The binder covers a mostly helical surface of a carrier domain-containing protein from Alphaproteobacteria, where a serine and a patch of hydrophobic side chains lie among acidic residues. It is a 67-residue minibinder and meets this surface with its first and fourth helices. All structures and effects on binding described here come from computational prediction, not from experiments.

Target sequence: MSAPDLMSVQKNLLAYLIENSGVNVSGGIDPEENLLDSGILDSLGIAEVTEYMEKEFGIAIDEDEITSQNYKTLNALSGFCHSKITSAAA

Starting binder: MNKLMRYAFIALKNILGGILLRAVDEELFERIEEMVENGSDSEEDEKEFKSLVKEMEKKIKEYKKSQ

Predicted structure:
């Protein structure tokens, strides 16, 4: 009931990526843009956003879940994070 | 720190799962793997690990460019 909805999660992660990206994304990030190919997320960035999501939302992310499918786009990352939140709330 | 290192190593492997990292640079891959396996609590080790990962990513980009 009090868990953030998908759009709230996406806005949070967008702000995080803009603030913490190694590339200039001050114009924003298209939710379907490939974060990996564009350089918005590199391996260290993936590790850091994973720890950020765990701390910010009180979730645990398994190592098997760190995949290109889950991290490839803002839409994918947000959906993955939101699913972890809703599973933890259950 | 140990969690960050493990996550970054897994990201290297899972994101680049279609490429053999050893073929890109075997010695560099093994240095990174050793740091993850040994773990670390020091800021010096964190700095070194991040440097090695950035170097590996640079070499991966160069490898893909040559194909």
């Amino acid at each position: 009931m009090s868990a953030p909805d998908l759009m709230s999660v996406q806005k949070n992660l967008l702000a995080y990526l803009i603030e913490n990206s190694g590339v200039n994304v001050s114009g924003g990030i298209d939710p379907e843009e490939n974060l990996l190919d564009s350089g918005i997320l590199d391996s260290l960035g993936i590790a850091e956003v994973t720890e950020y999501m765990e701390k910010e939302f009180g979730i645990a992310i398994d190592e098997d879940e760190i995949t290109s499918q889950n991290y490839k786009t803002l839409n994918a990352l947000s959906g993955f994070c939101h699913s972890k939140i809703t599973s933890a709330a259950a | 720190m140990n969690k960050l290192m493990r996550y970054a190593f897994i990201a290297l492997k899972n994101i680049l799962g279609g490429i053999l990292l050893r073929a890109v640079d075997e010695e560099l891959f093994e240095r990174i793997e050793e740091m993850v396996e040994n773990g670390s609590d020091s800021e010096e080790d964190e700095k070194e690990f991040k440097s090695l990962v950035k170097e590996m990513e640079k070499k991966i980009k160069e490898y893909k460019k040559s194909q």

At the start, the binder's helix 1 lays L4, Y7, I10, A11, L12 and I15 against the target, while K3 and R6 form salt bridges with target E54 and E63. From helix 4, K50, V53 and K54 gather around target L44, and E57 hydrogen-bonds to target S43. Each step alters the best design so far, called the reference, and substitutions always refer to the binder.

## Step 1: Y7N, A8T, F49I

With Y7N, A8T and F49I, the design ranks lower than the start. Y7 spans target A47, T50, E51, E54, E63 and I66, hydrogen-bonding to E54 and the I61 backbone, whereas asparagine reaches only A47 and I66. T8 settles against target S43 and L44, and position 49 loses its slight touch on L44. No single substitution can be blamed, and none is kept.

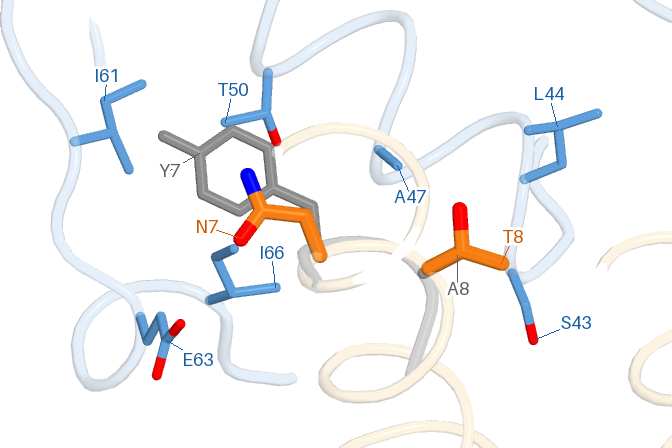
Y7N and A8T near target S43, L44, A47, T50 and I66, with old side chains gray, new ones orange and target residues blue. Throughout, dashed lines are the polar contacts of just the one model drawn; only those that persist from model to model count as bonds in the text.

## Step 2: A8Y, K50S

The pair A8Y and K50S is predicted to destabilize the complex and is dropped. Tyrosine presses on target S43 and L44, which alanine only grazes, while serine gives up the lysine's contact with L44 and its salt bridge to target E48. Either crowding in helix 1 or lost support from helix 4 could be responsible.

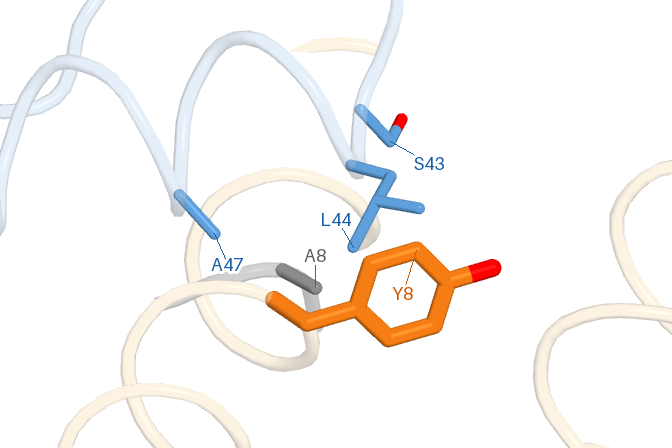
A8Y beside target S43, L44 and A47.

## Step 3: L4F

L4F is expected to give a much stronger binder, which becomes the reference. Phenylalanine keeps leucine's contacts with target A47, E48 and E51 and also reaches L44. Covering more of this hydrophobic patch plausibly outweighs the loss of the salt bridge between binder K50 and target E48.

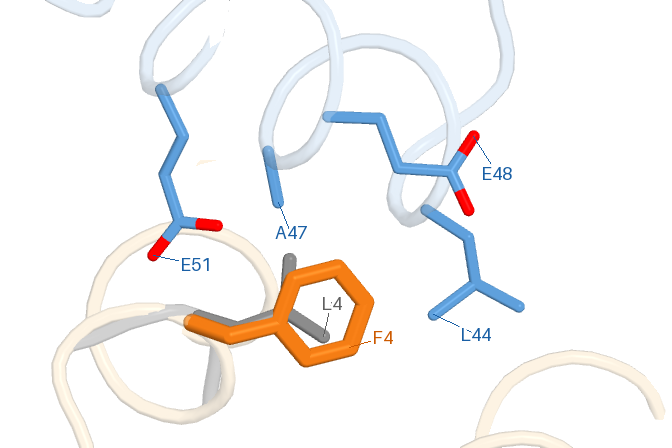
L4F with target L44, A47, E48 and E51.

## Step 4: R6N, E57N

After R6N and E57N, the modelled interface deteriorates sharply, so the reference stands. Position 6 trades its salt bridge with target E63 for a hydrogen bond. N57 still bonds to target S43, but loses the bond to its backbone and the packing against D42 and S43. Short, neutral side chains may anchor these sites less well, though their effects cannot be separated.

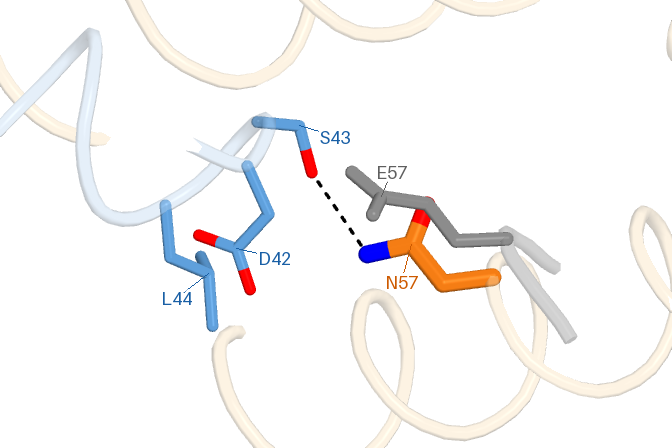
E57N near target D42, S43 and L44.

## Step 5: I10A, L52K

The design carrying I10A and L52K ranks higher, and both are carried forward. Alanine still touches target E63 and I66, and binder N14 gains a hydrogen bond to the E63 backbone. A smaller side chain may let helix 1 settle closer here. Position 52, on helix 4, has no lasting target contact but could contribute indirectly.

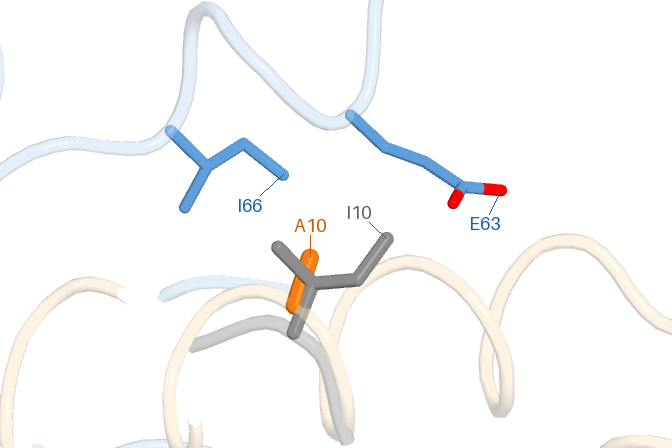
I10A beside target E63 and I66.

## Step 6: A8L

On its own, A8L ranks far worse and is discarded. Leucine rests on target S43 and A47, but binder L12 loses S43, binder V53 loses L44, and F4 loses its backbone hydrogen bond to target E51. The space at position 8 seems too tight to take a large side chain without displacing its neighbours.

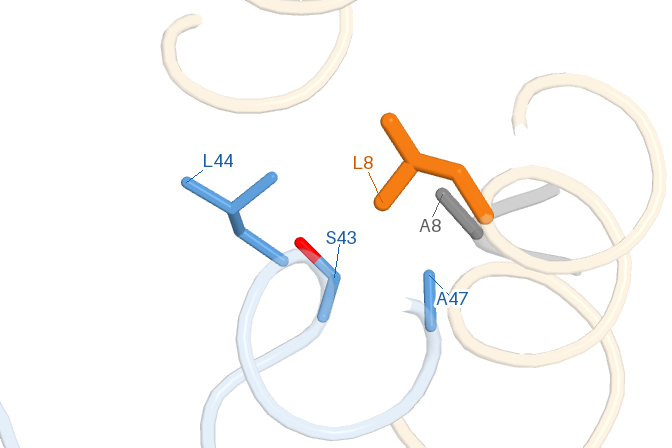
A8L with target S43, L44 and A47.

## Step 7: M1S, Y7T, G18E

The modelled interface improves with M1S, Y7T and G18E, giving a new reference. Threonine gives up tyrosine's hydrogen bonds but stays against target A47, T50 and I66, and binder K3 takes over bonding to the target I61 backbone. Positions 1 and 18 make no consistent target contact. The large ring is evidently dispensable, but the gain cannot be assigned to threonine alone.

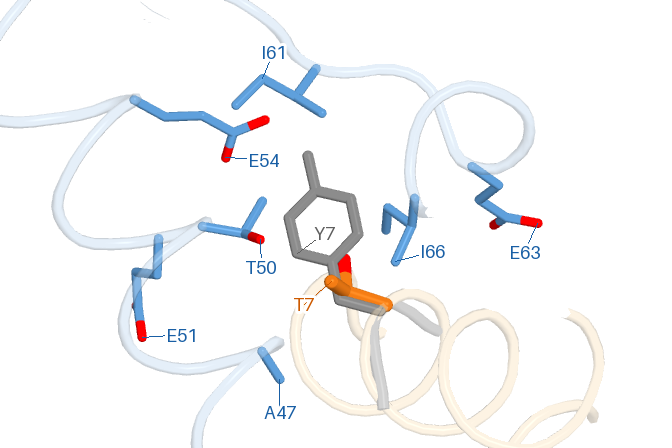
Y7T among target A47, T50, E54, I61 and I66.

## Step 8: A11L

A much weaker binder is expected from A11L, which is not kept. A11 sits against target S43 and I46, whereas leucine meets I46 and I66. Binder N14 loses its hydrogen bonds to the target backbone, and T7 loses target T50, suggesting that the added bulk props helix 1 away from the surface.

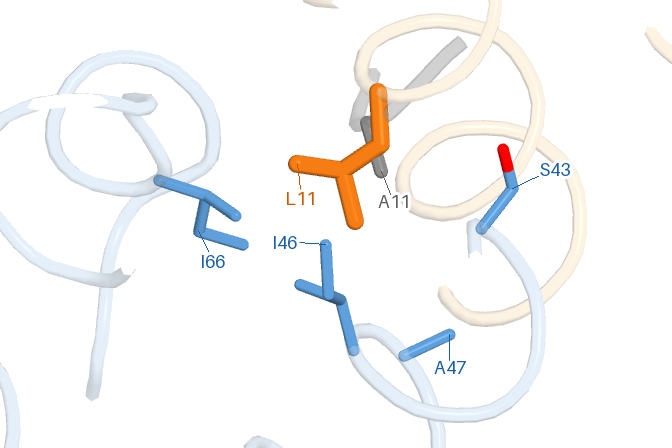
A11L near target S43, I46, A47 and I66.

## Step 9: K54T, E57R

Together, K54T and E57R rank far lower, leaving the reference in place. Arginine forms a salt bridge with target D42 but lacks glutamate's hydrogen bonds to S43, and T54 hardly reaches target L44. An attractive new charge pair apparently fails to make up for what helix 4 loses.

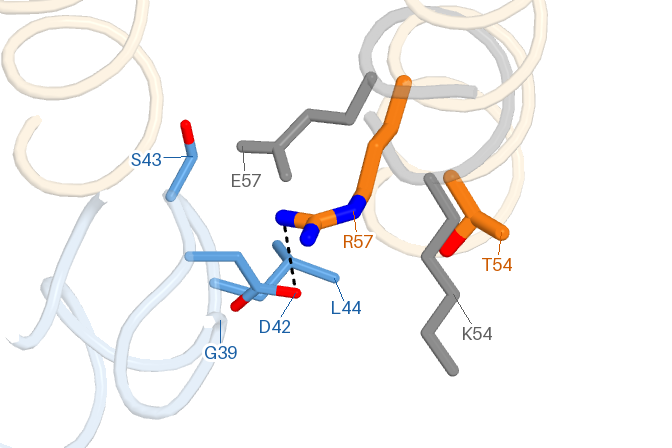
E57R and K54T with target D42, S43 and L44.

## Step 10: F4W, L12D

F4W with L12D is predicted to destabilize the complex greatly, and both are dropped. Although larger, tryptophan keeps only target A47, losing L44 and E48. Aspartate replaces leucine's packing on target S43 with a hydrogen bond and brings negative charge toward an acidic surface. Poor ring fit and the cost of that charge are both plausible causes.

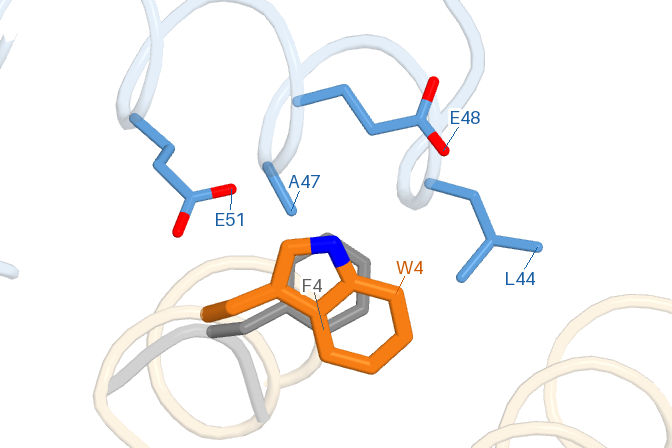
F4W beside target L44, A47, E48 and E51.

## Step 11: T7L

T7L ranks about level with the reference, so threonine stays. Leucine retains target A47, T50 and I66 and adds E51, while binder K3 loses its bond to the target I61 backbone. These changes may offset one another.

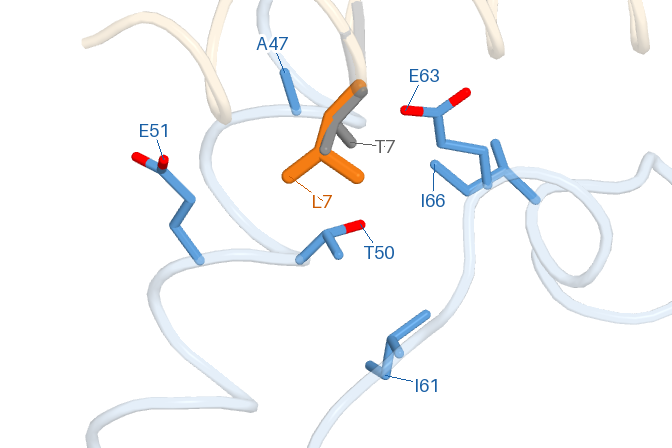
T7L among target A47, T50, E51 and I66.

## Step 12: K13R

The modelled interface is essentially unchanged by K13R, which is not adopted. Position 13 lies on helix 1, but neither side chain engages the target steadily, and the positive charge is preserved.

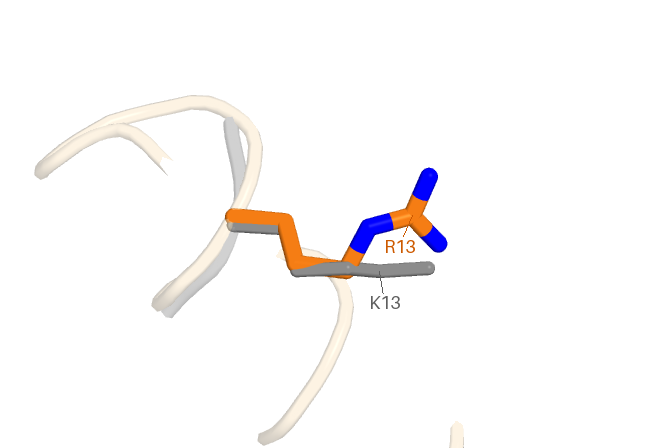
K13R, with no target residue near enough to be drawn.

## Step 13: K3Y, A8S, K54L

Combining K3Y, A8S and K54L leaves predicted binding about the same, and the reference is retained. Tyrosine replaces the salt bridge to target E54 with packing and hydrogen bonds at E51 and E54. Serine, like alanine, only brushes the surface. L54 keeps the contact with target L44, which suggests that lysine contributes there through its hydrocarbon stem.

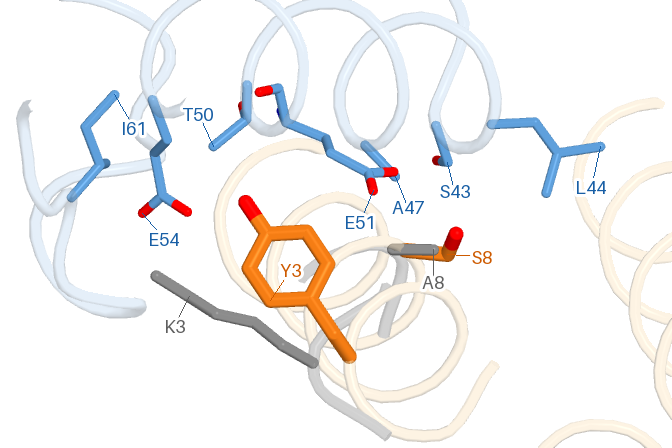
K3Y and A8S near target S43, L44, A47, E51 and E54.

## Step 14: T7Y, E57D

With T7Y and E57D, the design ranks about as well as the reference and does not replace it. Tyrosine recovers its broad contacts, including the bond to the target I61 backbone, which binder K3 loses. Aspartate preserves the hydrogen bonds to target S43 despite lying near the like charge of D42, so a shorter carboxylate appears workable.

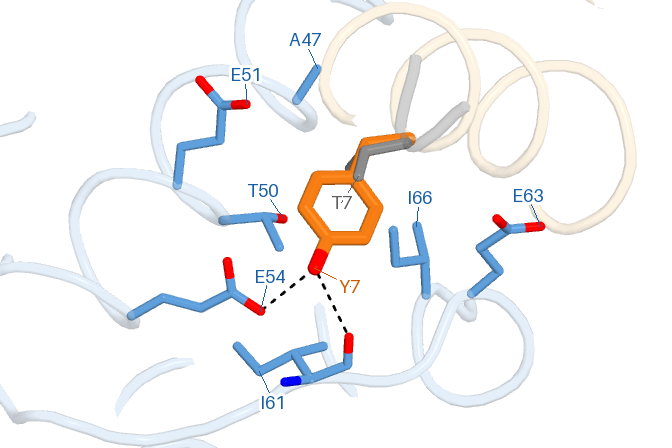
T7Y with target A47, T50, E51, E54, I61, E63 and I66.

## Step 15: A11G, F49Y

A11G and F49Y make the modelled interface deteriorate markedly, and neither is kept. Glycine loses alanine's packing on target S43 and I46, while Y49 merely skims target L44, as phenylalanine does. The missing methyl group and glycine's tendency to loosen helices are likely causes, though the substitution is not tested alone.

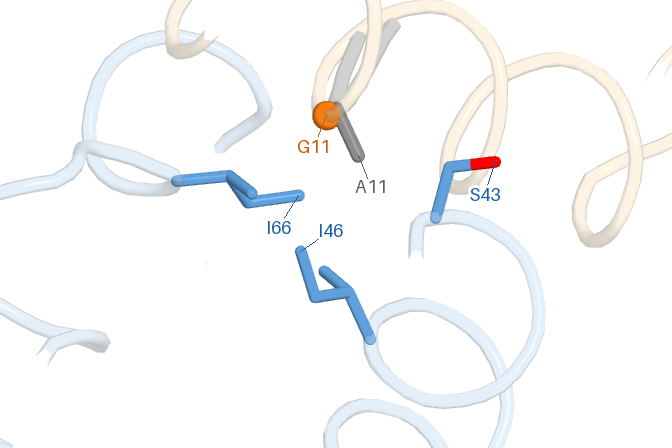
A11G beside target S43, I46 and I66.

## Step 16: A8E, A11L, E57D

The variant with A8E, A11L and E57D ranks far worse and is set aside. Its placement on the target is too uncertain for contacts to explain the result. A11L alone is already predicted to be very costly, and glutamate may add crowding and charge repulsion at position 8.

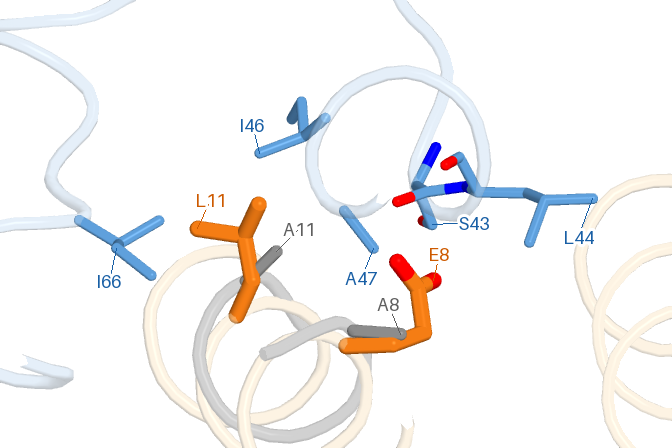
A11L and A8E with target S43, L44, I46, A47 and I66.

## Step 17: F4L, T7Y, K52L

Restoring starting residues through F4L, T7Y and K52L leaves the ranking about the same, and the reference holds. L4 gives up target L44 but gains E51, Y7 regains its wide footprint, and position 52 stays out of contact. Given the large predicted gain in step 3, phenylalanine's advantage seems to depend on the surrounding sequence.

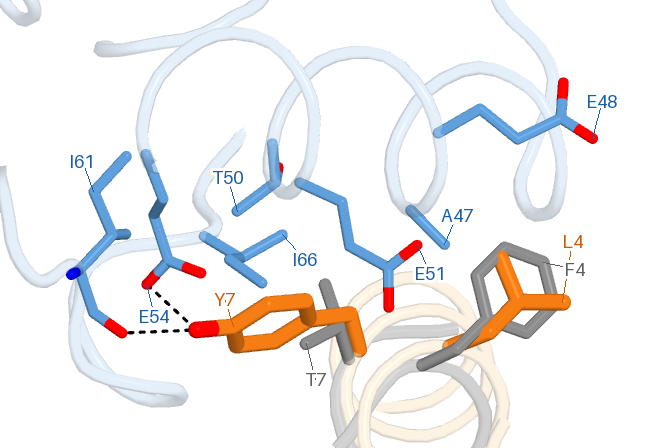
T7Y and F4L near target A47, E48, T50, E51, E54 and I66.

## Step 18: A8G, F49D, E57D

A8G, F49D and E57D are expected to yield a far weaker binder and are not retained. Positions 8 and 49 both lose their light touch on target L44, while D57 hydrogen-bonds to target S43 and the L44 backbone. These modest changes do not explain so large a drop. Since E57D is tolerated in step 14, glycine in helix 1 or a charge replacing F49 may be unsettling the binder's own fold.

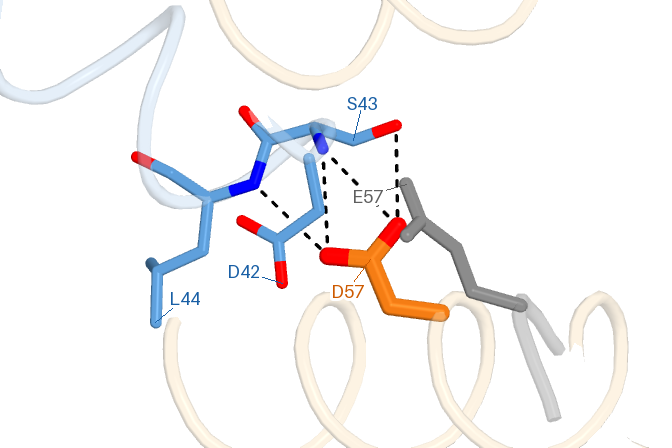
E57D beside target D42, S43 and L44.

## The resulting design

The best design overall is the reference from step 7, carrying M1S, L4F, Y7T, I10A, G18E and L52K. It ranks far higher than the start, and its interface is predicted with confidence.

Final binder: SNKFMRTAFAALKNILGEILLRAVDEELFERIEEMVENGSDSEEDEKEFKSKVKEMEKKIKEYKKSQ

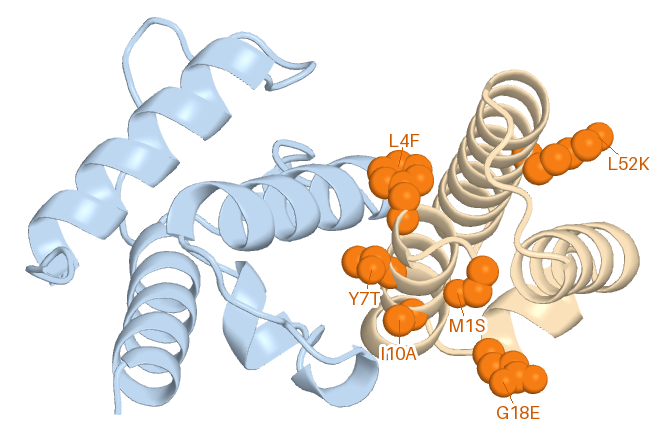
The whole final complex, with the target pale blue, the binder pale orange and side chains that differ from the start as orange spheres.

## What this target wants

The predictions favor a first helix that lies close against the target's hydrophobic patch. Phenylalanine at binder position 4 covers target L44, A47 and E48, although leucine can serve in some sequences. Position 11 favors alanine against target S43 and I46, and position 8 suits alanine or serine. Position 7 accepts threonine, leucine or tyrosine, all of which reach target A47, T50 and I66. Alanine at position 10 accompanies hydrogen bonding from N14 to the target backbone, and binder L12 and I15 extend the nonpolar contact.

Around this centre, the favored design pairs binder K3 and R6 with target E54 and E63. Helix 4 supplies hydrocarbon at positions 50, 53 and 54 around target L44, and a carboxylate at 57 to hydrogen-bond with target S43.

The predictions argue against bulky side chains at binder positions 8 and 11. With less certainty, because they appear only alongside other substitutions, the choices to avoid also include glycine at 8 or 11, tryptophan at 4, aspartate at 12 or 49, asparagine at 6 or 7, and asparagine or arginine at 57.